# Mutating a nanobody against a nitrogen regulatory IIA protein

The target was the nitrogen regulatory IIA component of the PTS system from Oxalobacteraceae.

Target sequence: MNTFSQYLLPENIFLDLRAANKLQAFALIAGLLERNCHINRALVYQKLYERENMDSTGLGSGVAIPHAQVAGIKQPIAAFVRLHAPLDFSAPDEQPVSELFVLLLPVRTTRDHLQILAELAGMLCDPQFRTGLGNAGDVSAVLQCLQKQTLAS

Starting nanobody, numbered sequentially along its chain: QVQLQESGGGLVQPGGSLTLSCAASGYTSYVFFTGWFRQAPGKENEGVAAISGSGRYTTYADSVKGRFTISRDNAKDTVYLRMNSLKPEDTAIYYCASLRTDLRTGEIYMYWGQGTQVTVSS

Predicted starting complex, target first:
Amino acid sequence: MNTFSQYLLPENIFLDLRAANKLQAFALIAGLLERNCHINRALVYQKLYERENMDSTGLGSGVAIPHAQVAGIKQPIAAFVRLHAPLDFSAPDEQPVSELFVLLLPVRTTRDHLQILAELAGMLCDPQFRTGLGNAGDVSAVLQCLQKQTLAS
Amino acid sequence: QVQLQESGGGLVQPGGSLTLSCAASGYTSYVFFTGWFRQAPGKENEGVAAISGSGRYTTYADSVKGRFTISRDNAKDTVYLRMNSLKPEDTAIYYCASLRTDLRTGEIYMYWGQGTQVTVSS
């Protein structure tokens, strides 16, 4: 099982997030993660905002990987978000983003930090994975799609 | 297609320094990040350091923080890993990897170099 799926709890899969823009999406996600994972929403929002403001996390092909180091967590926290309507992330292919792979990482960076991002990025390079995930209609289907994905070279 | 070429590895005494380079060539792509990974004999691959395409965001493994510095030269599409205060534990094959988006198609690719050996031994 890939590392992103290891840290993805079913309650952190949000399949119809309604946000007017990228920053509102981050605020909503931070609030949901505060409720589900008992982390400070203002800190989560701040760190996601700061990381995004340095360089967009939009990859292209409708996906983004918002990520940040957040104080006070001891292991990564993952969330999967499908947006109700696609949002501008200034992605390099100029396409709006409909799916977010959110990753919060401990400030004390382990050797897994970069490896987790690289593993996730490798999965997202596979168009069949992206299409299969886009067709997943509920939390169980999303988890199954993510858990089945093997790391292609 | 983008190709990554590492250089700068070698044999060095404990406490010494090396600078690794990762030069990218090929057609224009958007760089999401470029990073260094290493694999020691009998161990799993581990991330060492990464830098965003703009150079404004960097991250380091705890084991190298304060000793290694990652930087980039955007004009040359080249990323550097300056390694100071080297320890025997740093002995590994170091691989460059880069996540990029093809600006013509929007496709996302992860590229890997062939690796360069770093050996820290007295």
């Amino acid at each position: 099982m890939n590392t992103f799926s290891q840290y993805l709890l079913p309650e952190n899969i949000f399949l119809d997030l309604r946000a007017a823009n990228k920053l509102q999406a981050f605020a909503l996600i931070a609030g949901l993660l505060e409720r589900n994972c008992h982390i400070n929403r203002a800190l989560v929002y701040q760190k996601l905002y700061e990381r995004e403001n340095m360089d967009s996390t939009g990859l292209g092909s409708g996906v983004a990987i918002p990520h940040a180091q957040v104080a006070g967590i001891k292991q990564p926290i993952a969330a999967f978000v499908r947006l109700h309507a696609p949002l501008d992330f200034s992605a390099p292919d100029e396409q709006p983003v409909s799916e977010l792979f959110v990753l919060l990482l401990p400030v004390r960076t382990t050797r897994d930090h970069l490896q987790i991002l690289a593993e996730l990025a490798g999965m997202l390079c596979d168009p069949q994975f992206r299409t299969g995930l886009g067709n997943a209609g509920d939390v169980s289907a999303v988890l199954q799609c993510l858990q089945k994905q093997t790391l292609a070279s | 297609q983008v190709q990554l070429q590492e250089s700068g590895g070698g044999l060095v005494q404990p406490g010494g320094s090396l600078t690794l380079s990762c030069a990218a060539s090929g057609y224009t792509s958007y760089v999401f990040f470029t990073g260094w990974f290493r694999q020691a004999p009998g161990k799993e691959n581990e991330g060492v350091a990464a830098i965003s395409g703009s150079g404004r965001y960097t991250t380091y493994a705890d084991s190298v923080k304060g000793r290694f510095t990652i930087s980039r030269d955007n004009a040359k599409d080249t990323v550097y890993l300056r390694m100071n205060s080297l320890k025997p534990e740093d002995t590994a094959i170091y691989y460059c990897a880069s996540l990029r988006t093809d600006l013509r198609t929007g496709e996302i690719y992860m590229y890997w170099g062939q690796g360069t050996q770093v050996t820290v031994s007295s």

None of these binders was made or tested, so every structure and binding effect is a prediction.

## Round 1: F32Y

We began in the binder's CDR1 loop, where F32Y was predicted to impair binding. The phenylalanine had rested against the target's T57, L59 and I65, while the tyrosine variant could not be placed reliably. Perhaps this largely nonpolar patch had no room for the added hydroxyl. The starting design remained the parent, the one carried forward.

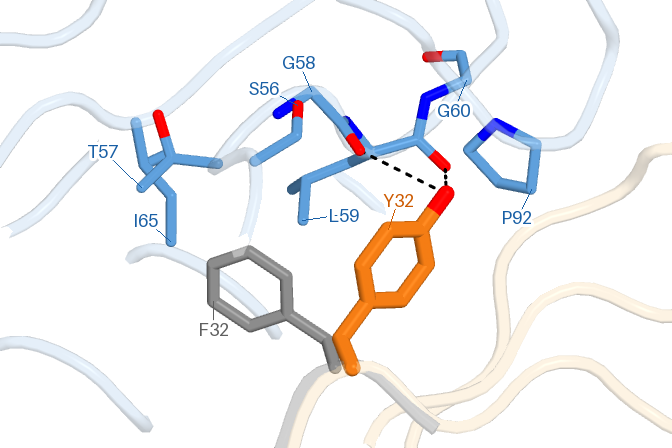
F32Y, with the old side chain gray, the new one orange, and target residues including T57, L59 and I65 blue. Throughout, dashed lines are the polar contacts of just the one model drawn; the text goes by what most predictions agree on, which may be fewer bonds.

## Round 2: G106D

Over in CDR3, G106D was expected to hurt badly. The glycine backbone had hydrogen-bonded to the target's S61, but no dependable pose emerged with aspartate. Repulsion from the target's nearby D93 was a plausible cause, and the mutation was dropped.

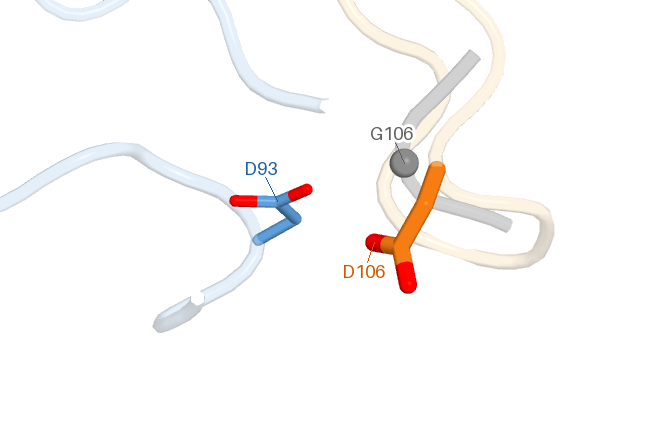
G106D laid onto the parent's pose, beside target D93.

## Round 3: R56Y

The CDR2 mutation R56Y was predicted to impair binding severely. Arginine had only brushed the target's N53 and M54, and the tyrosine variant's placement was uncertain. Such light contacts did not explain so large a loss. Arginine stayed.

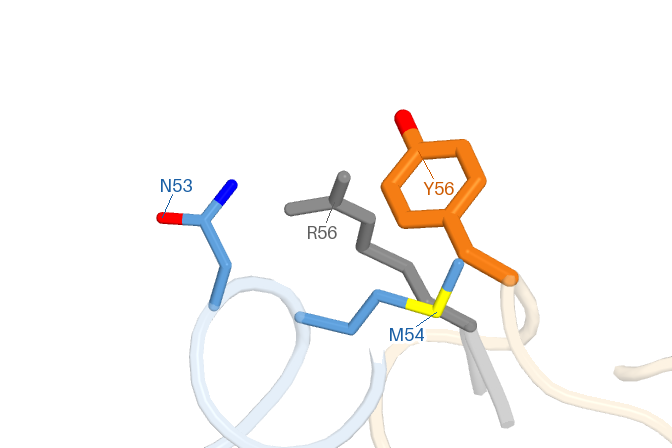
R56Y with target N53 and M54.

## Round 4: L99R

Next came L99R in CDR3, which was expected to hurt greatly and was discarded. Leucine had nestled against the target's L59 and A121, whereas arginine gave no trustworthy pose. A long, charged side chain probably could not be buried comfortably on that hydrophobic surface.

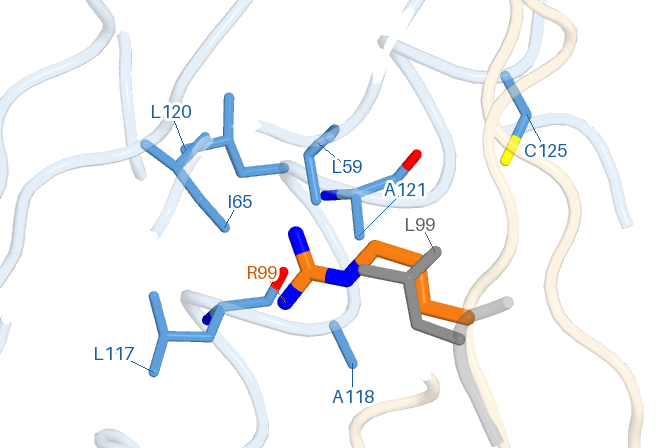
L99R overlaid on the parent's pose, among target residues including L59, I65 and A121.

## Round 5: R56G

Back in CDR2, R56G was predicted to impair binding, so the parent stood. Where arginine had grazed the target's N53 and M54, glycine grazed M54 and D55, and binder D62 lost its hydrogen bond to the backbone of target T109. Glycine may have made the loop too flexible.

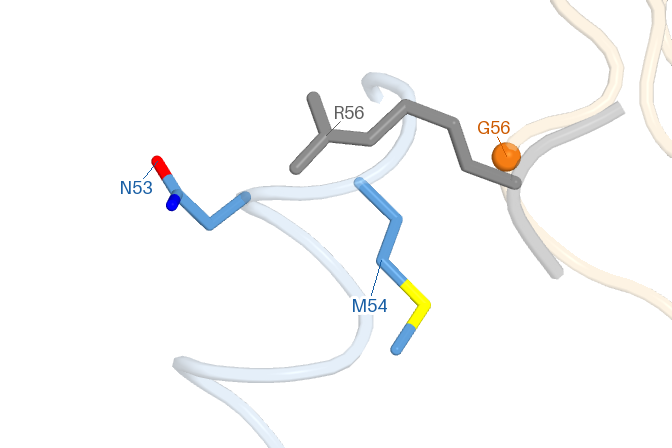
R56G near target N53 and M54.

## Round 6: S54P

In the same loop, S54P was predicted to improve binding, giving a new parent. Serine's hydrogen bond to target D55 gave way to proline packing against that residue. Binder R56 gained packing and a backbone hydrogen bond there too, and framework N45 gained a backbone hydrogen bond to target Q115, although binder M110 left target A118. Proline restricts the backbone, so it may have held CDR2 in a shape that suited the aspartate.

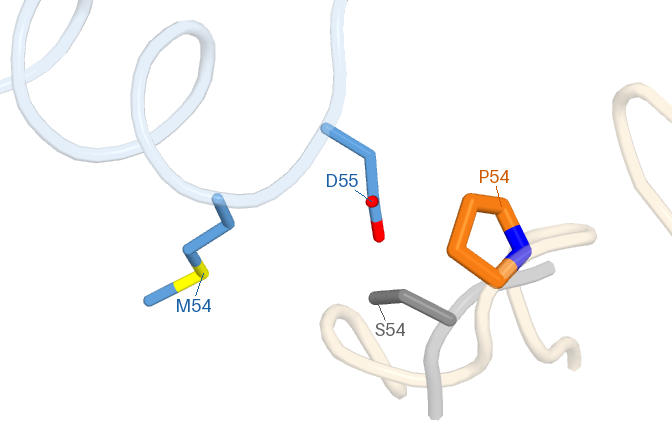
S54P beside target M54 and D55.

## Round 7: S52R

S52R, also in CDR2, was expected to hurt severely. Serine had sat against target D55 and hydrogen-bonded to it, but the arginine variant had no convincing placement. Opposite charges might seem a natural match, yet the space was probably too tight. The parent kept serine.

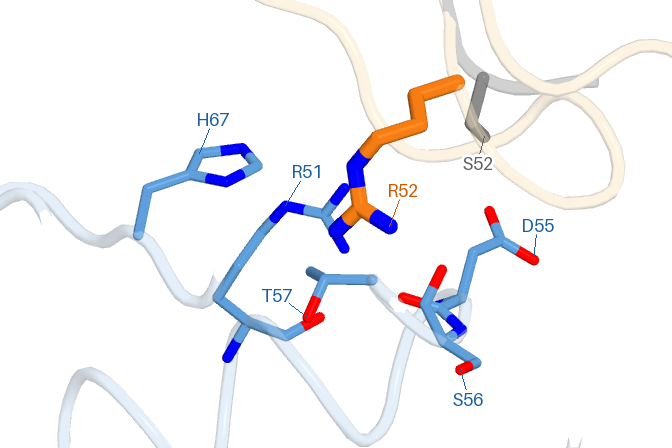
S52R superimposed on the parent's pose, with target residues including R51, D55 and H67.

## Round 8: G106S

Returning to CDR3, we came to G106S, which was expected to help and was carried forward. Serine preserved the backbone hydrogen bond to target S61 while adding packing and a hydrogen bond with target D93. The contrast with round 2 suggested why: a neutral hydroxyl can donate to a carboxylate that would repel aspartate.

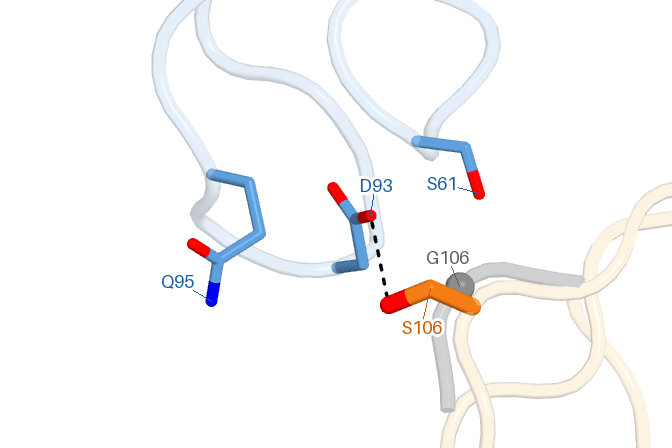
G106S with target S61, D93 and Q95.

## Round 9: F32N

In CDR1, F32N was predicted to improve binding and became part of the parent. Phenylalanine had touched the target's T57, L59 and I65, but asparagine kept only L59. Binder M110 reached target A121, while binder F33 left target H67 and binder Y57 lost its backbone hydrogen bond to target D55. These contacts did not readily explain the gain.

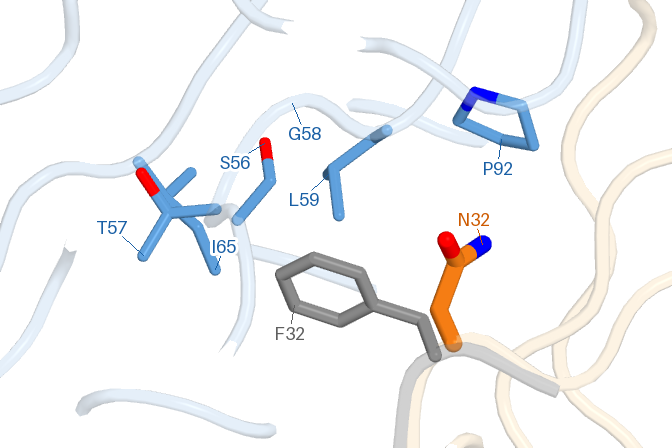
F32N among target residues including T57, L59 and I65.

## Round 10: M110L

M110L in CDR3 left predicted binding about the same, and methionine was retained. It had leaned on target A121, whereas leucine merely skimmed the target's A118, G122 and C125. Close packing here apparently mattered little.

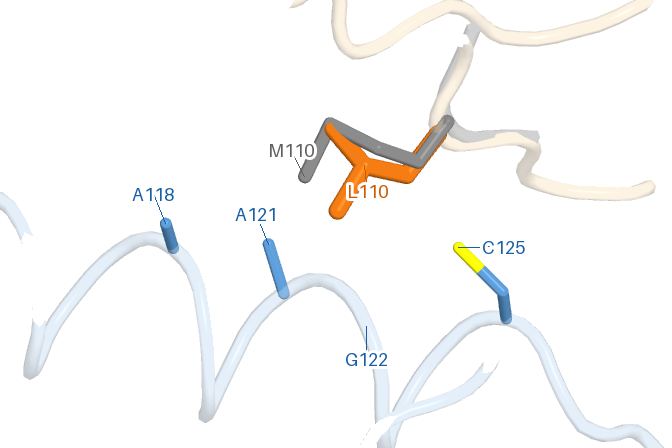
M110L facing target A118, A121, G122 and C125.

## Round 11: N32I

The CDR1 mutation N32I was predicted to impair binding sharply. Isoleucine kept the contact with target L59 and added P92, but the nanobody shifted. Hydrogen bonds from binder G47 and T59 to target D112 and H113, respectively, disappeared, as did binder R56's packing on target D55. Isoleucine's branch near the backbone may have fitted poorly, at a cost felt across the interface. Asparagine stayed.

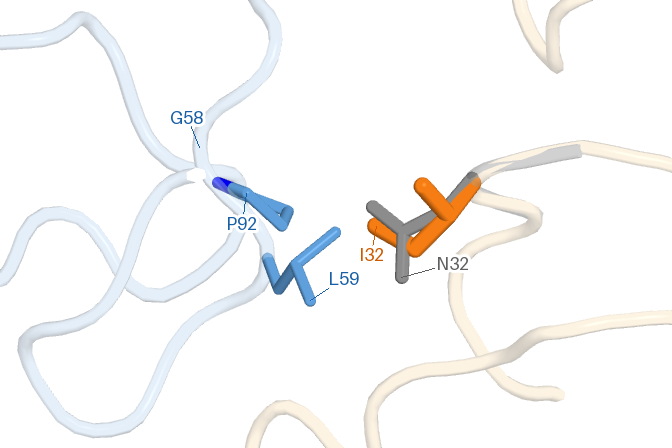
N32I with target G58, L59 and P92.

## Round 12: G55R

G55R in CDR2 was expected to hurt and was set aside. Glycine had scarcely met target D55. Arginine packed against it, bonded to it through the binder backbone, and hydrogen-bonded to the backbone of target N53. However, binder S52 lost its hold on D55, and binder N32 left target L59. Those losses seemed to outweigh the gains, which included binder M110 touching target A118.

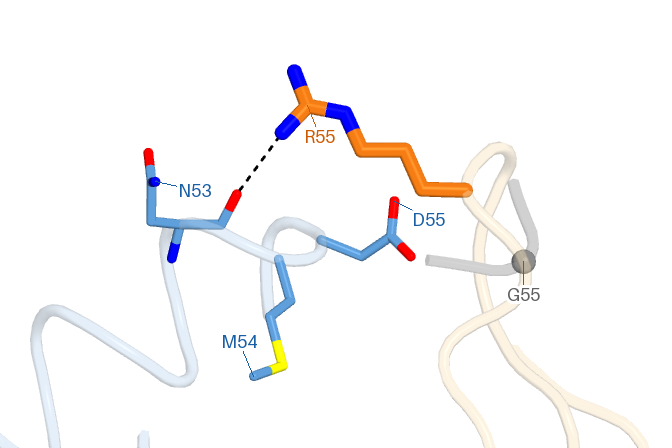
G55R alongside target N53, M54 and D55.

## Round 13: F33M

Little change in binding was predicted for F33M in CDR1. Phenylalanine had lightly touched the target's R51 and H67, and methionine brushed only R51, suggesting a peripheral position. Binder Y57 regained its backbone hydrogen bond to target D55 and binder M110 met target A118, without clear benefit. The parent was unchanged.

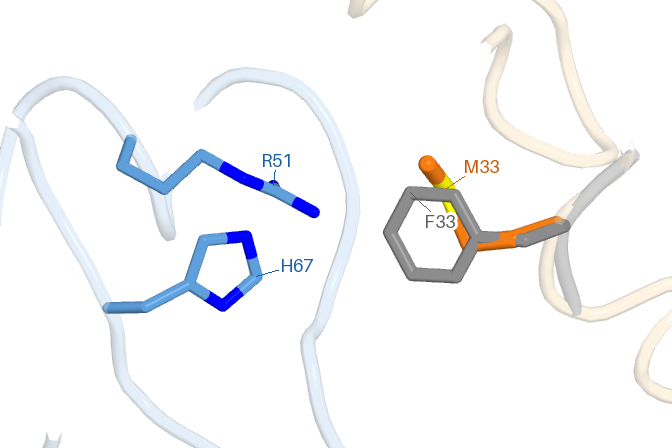
F33M near target R51 and H67.

## Round 14: Y57R

Y57R in CDR2 was predicted to impair binding and was not kept. Like tyrosine, arginine lay against the target's R51 and M54, but its positive charge probably repelled R51. Despite some new packing elsewhere, binder S52 and P54 stopped packing against target D55, and binder N32 lost target L59.

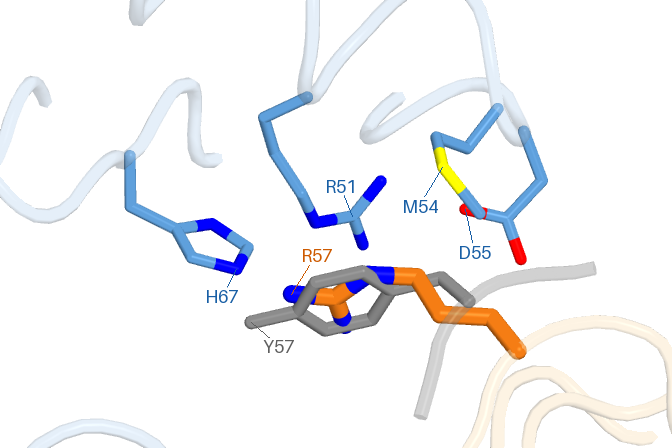
Y57R with target R51, M54, D55 and H67.

## Round 15: S52N

Still in CDR2, S52N was expected to hurt badly. Asparagine hydrogen-bonded to target D55 as serine had, but no longer packed against it, and the binder moved. Binder R56 lost its packing and backbone hydrogen bond with D55, and framework G47 lost its bond to target D112. Even this modest increase in size seemed too much, and serine remained.

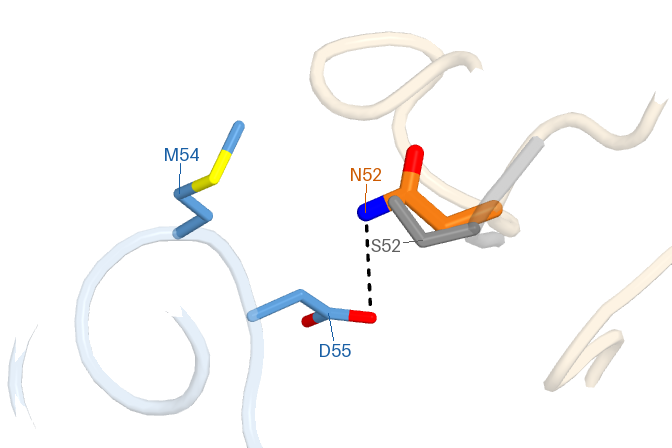
S52N beside target M54 and D55.

## Round 16: S52R

S52R came up again on the current parent, and was once more predicted to impair binding greatly. This time a salt bridge to target D55 replaced serine's hydrogen bond and packing, but arginine also approached the positive target R51. Binder Y57 gained contacts while binder N32, P54 and R56 lost some. Crowding and repulsion likely outweighed the salt bridge, and the mutation was rejected.

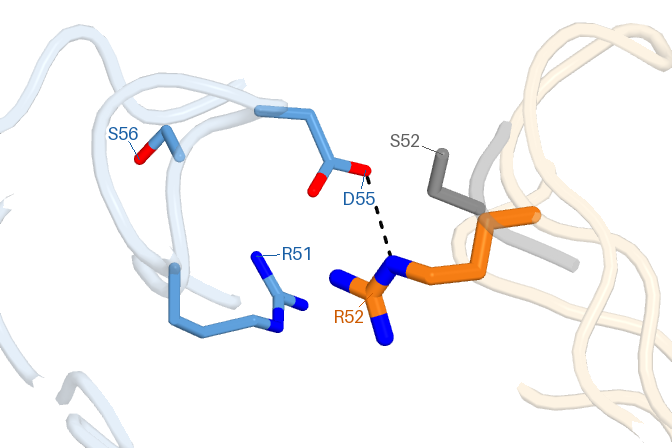
S52R with target R51, D55 and S56.

## Round 17: S52T

At the same position, S52T was expected neither to help nor to hurt. Threonine reproduced serine's hydrogen bond and packing with target D55, supporting the idea that a small hydroxyl side chain suited this spot. The parent kept serine.

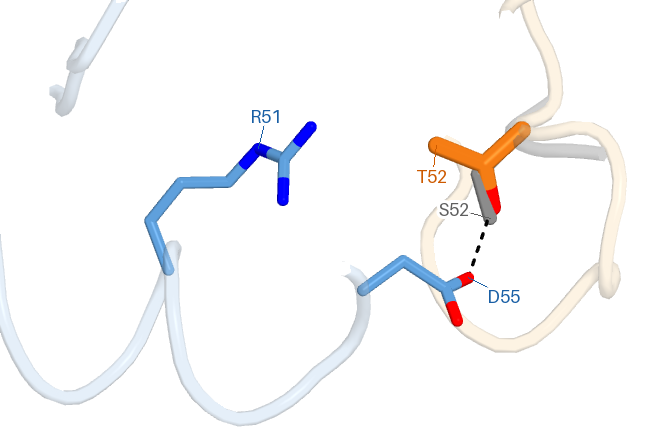
S52T next to target R51 and D55.

## Round 18: Y30M

In CDR1, Y30M was predicted to impair binding. Both side chains rested on target P92, so the contacts alone did not account for the difference. Aromatic rings often stack well on proline, which may have favored the tyrosine that was retained.

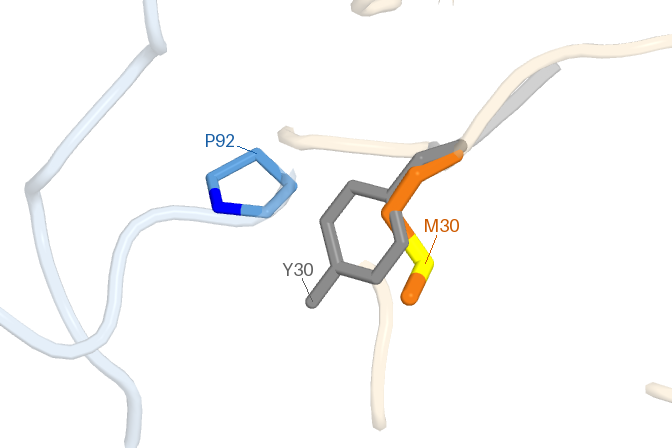
Y30M against target P92.

## What this target wanted from a binder

The best design combined S54P, G106S and F32N. It was predicted to bind far better than the starting nanobody, with a confidently modelled interface.

Final sequence: QVQLQESGGGLVQPGGSLTLSCAASGYTSYVNFTGWFRQAPGKENEGVAAISGPGRYTTYADSVKGRFTISRDNAKDTVYLRMNSLKPEDTAIYYCASLRTDLRTSEIYMYWGQGTQVTVSS

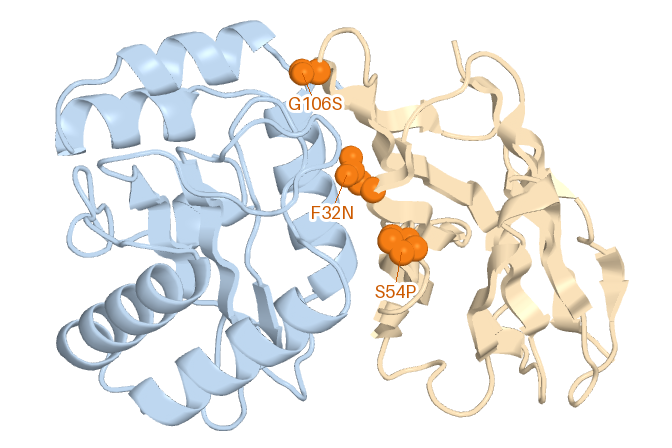
The whole final complex, with the target pale blue, the binder pale orange, and the side chains changed by F32N, S54P and G106S as orange spheres.

So what did the predictions favor? Around target D55, they favored a closely fitted CDR2, with serine or threonine at 52, proline at 54 and glycine at 55. Arginine was preferred at 56, where it ultimately formed a salt bridge to D55, and tyrosine at 57 covered the target's R51 and M54.

At target L59, they favored hydrophobic leucine at binder position 99, and asparagine over phenylalanine, tyrosine or isoleucine at 32. An aromatic ring at 30 suited target P92, and a small hydrogen-bonding serine at 106 suited target D93 and Q95. Binder F37, T59, T101, L103 and I108 also supported the interface but were never varied, while positions 33 and 110 each tolerated a hydrophobic swap.

The predictions argued against negative charge beside target D93, positive charge near target R51 or on the hydrophobic patch, and extra bulk at binder position 52. Above all, they favored side chains that fitted the existing pose, since a new local contact often failed to make up for contacts lost elsewhere.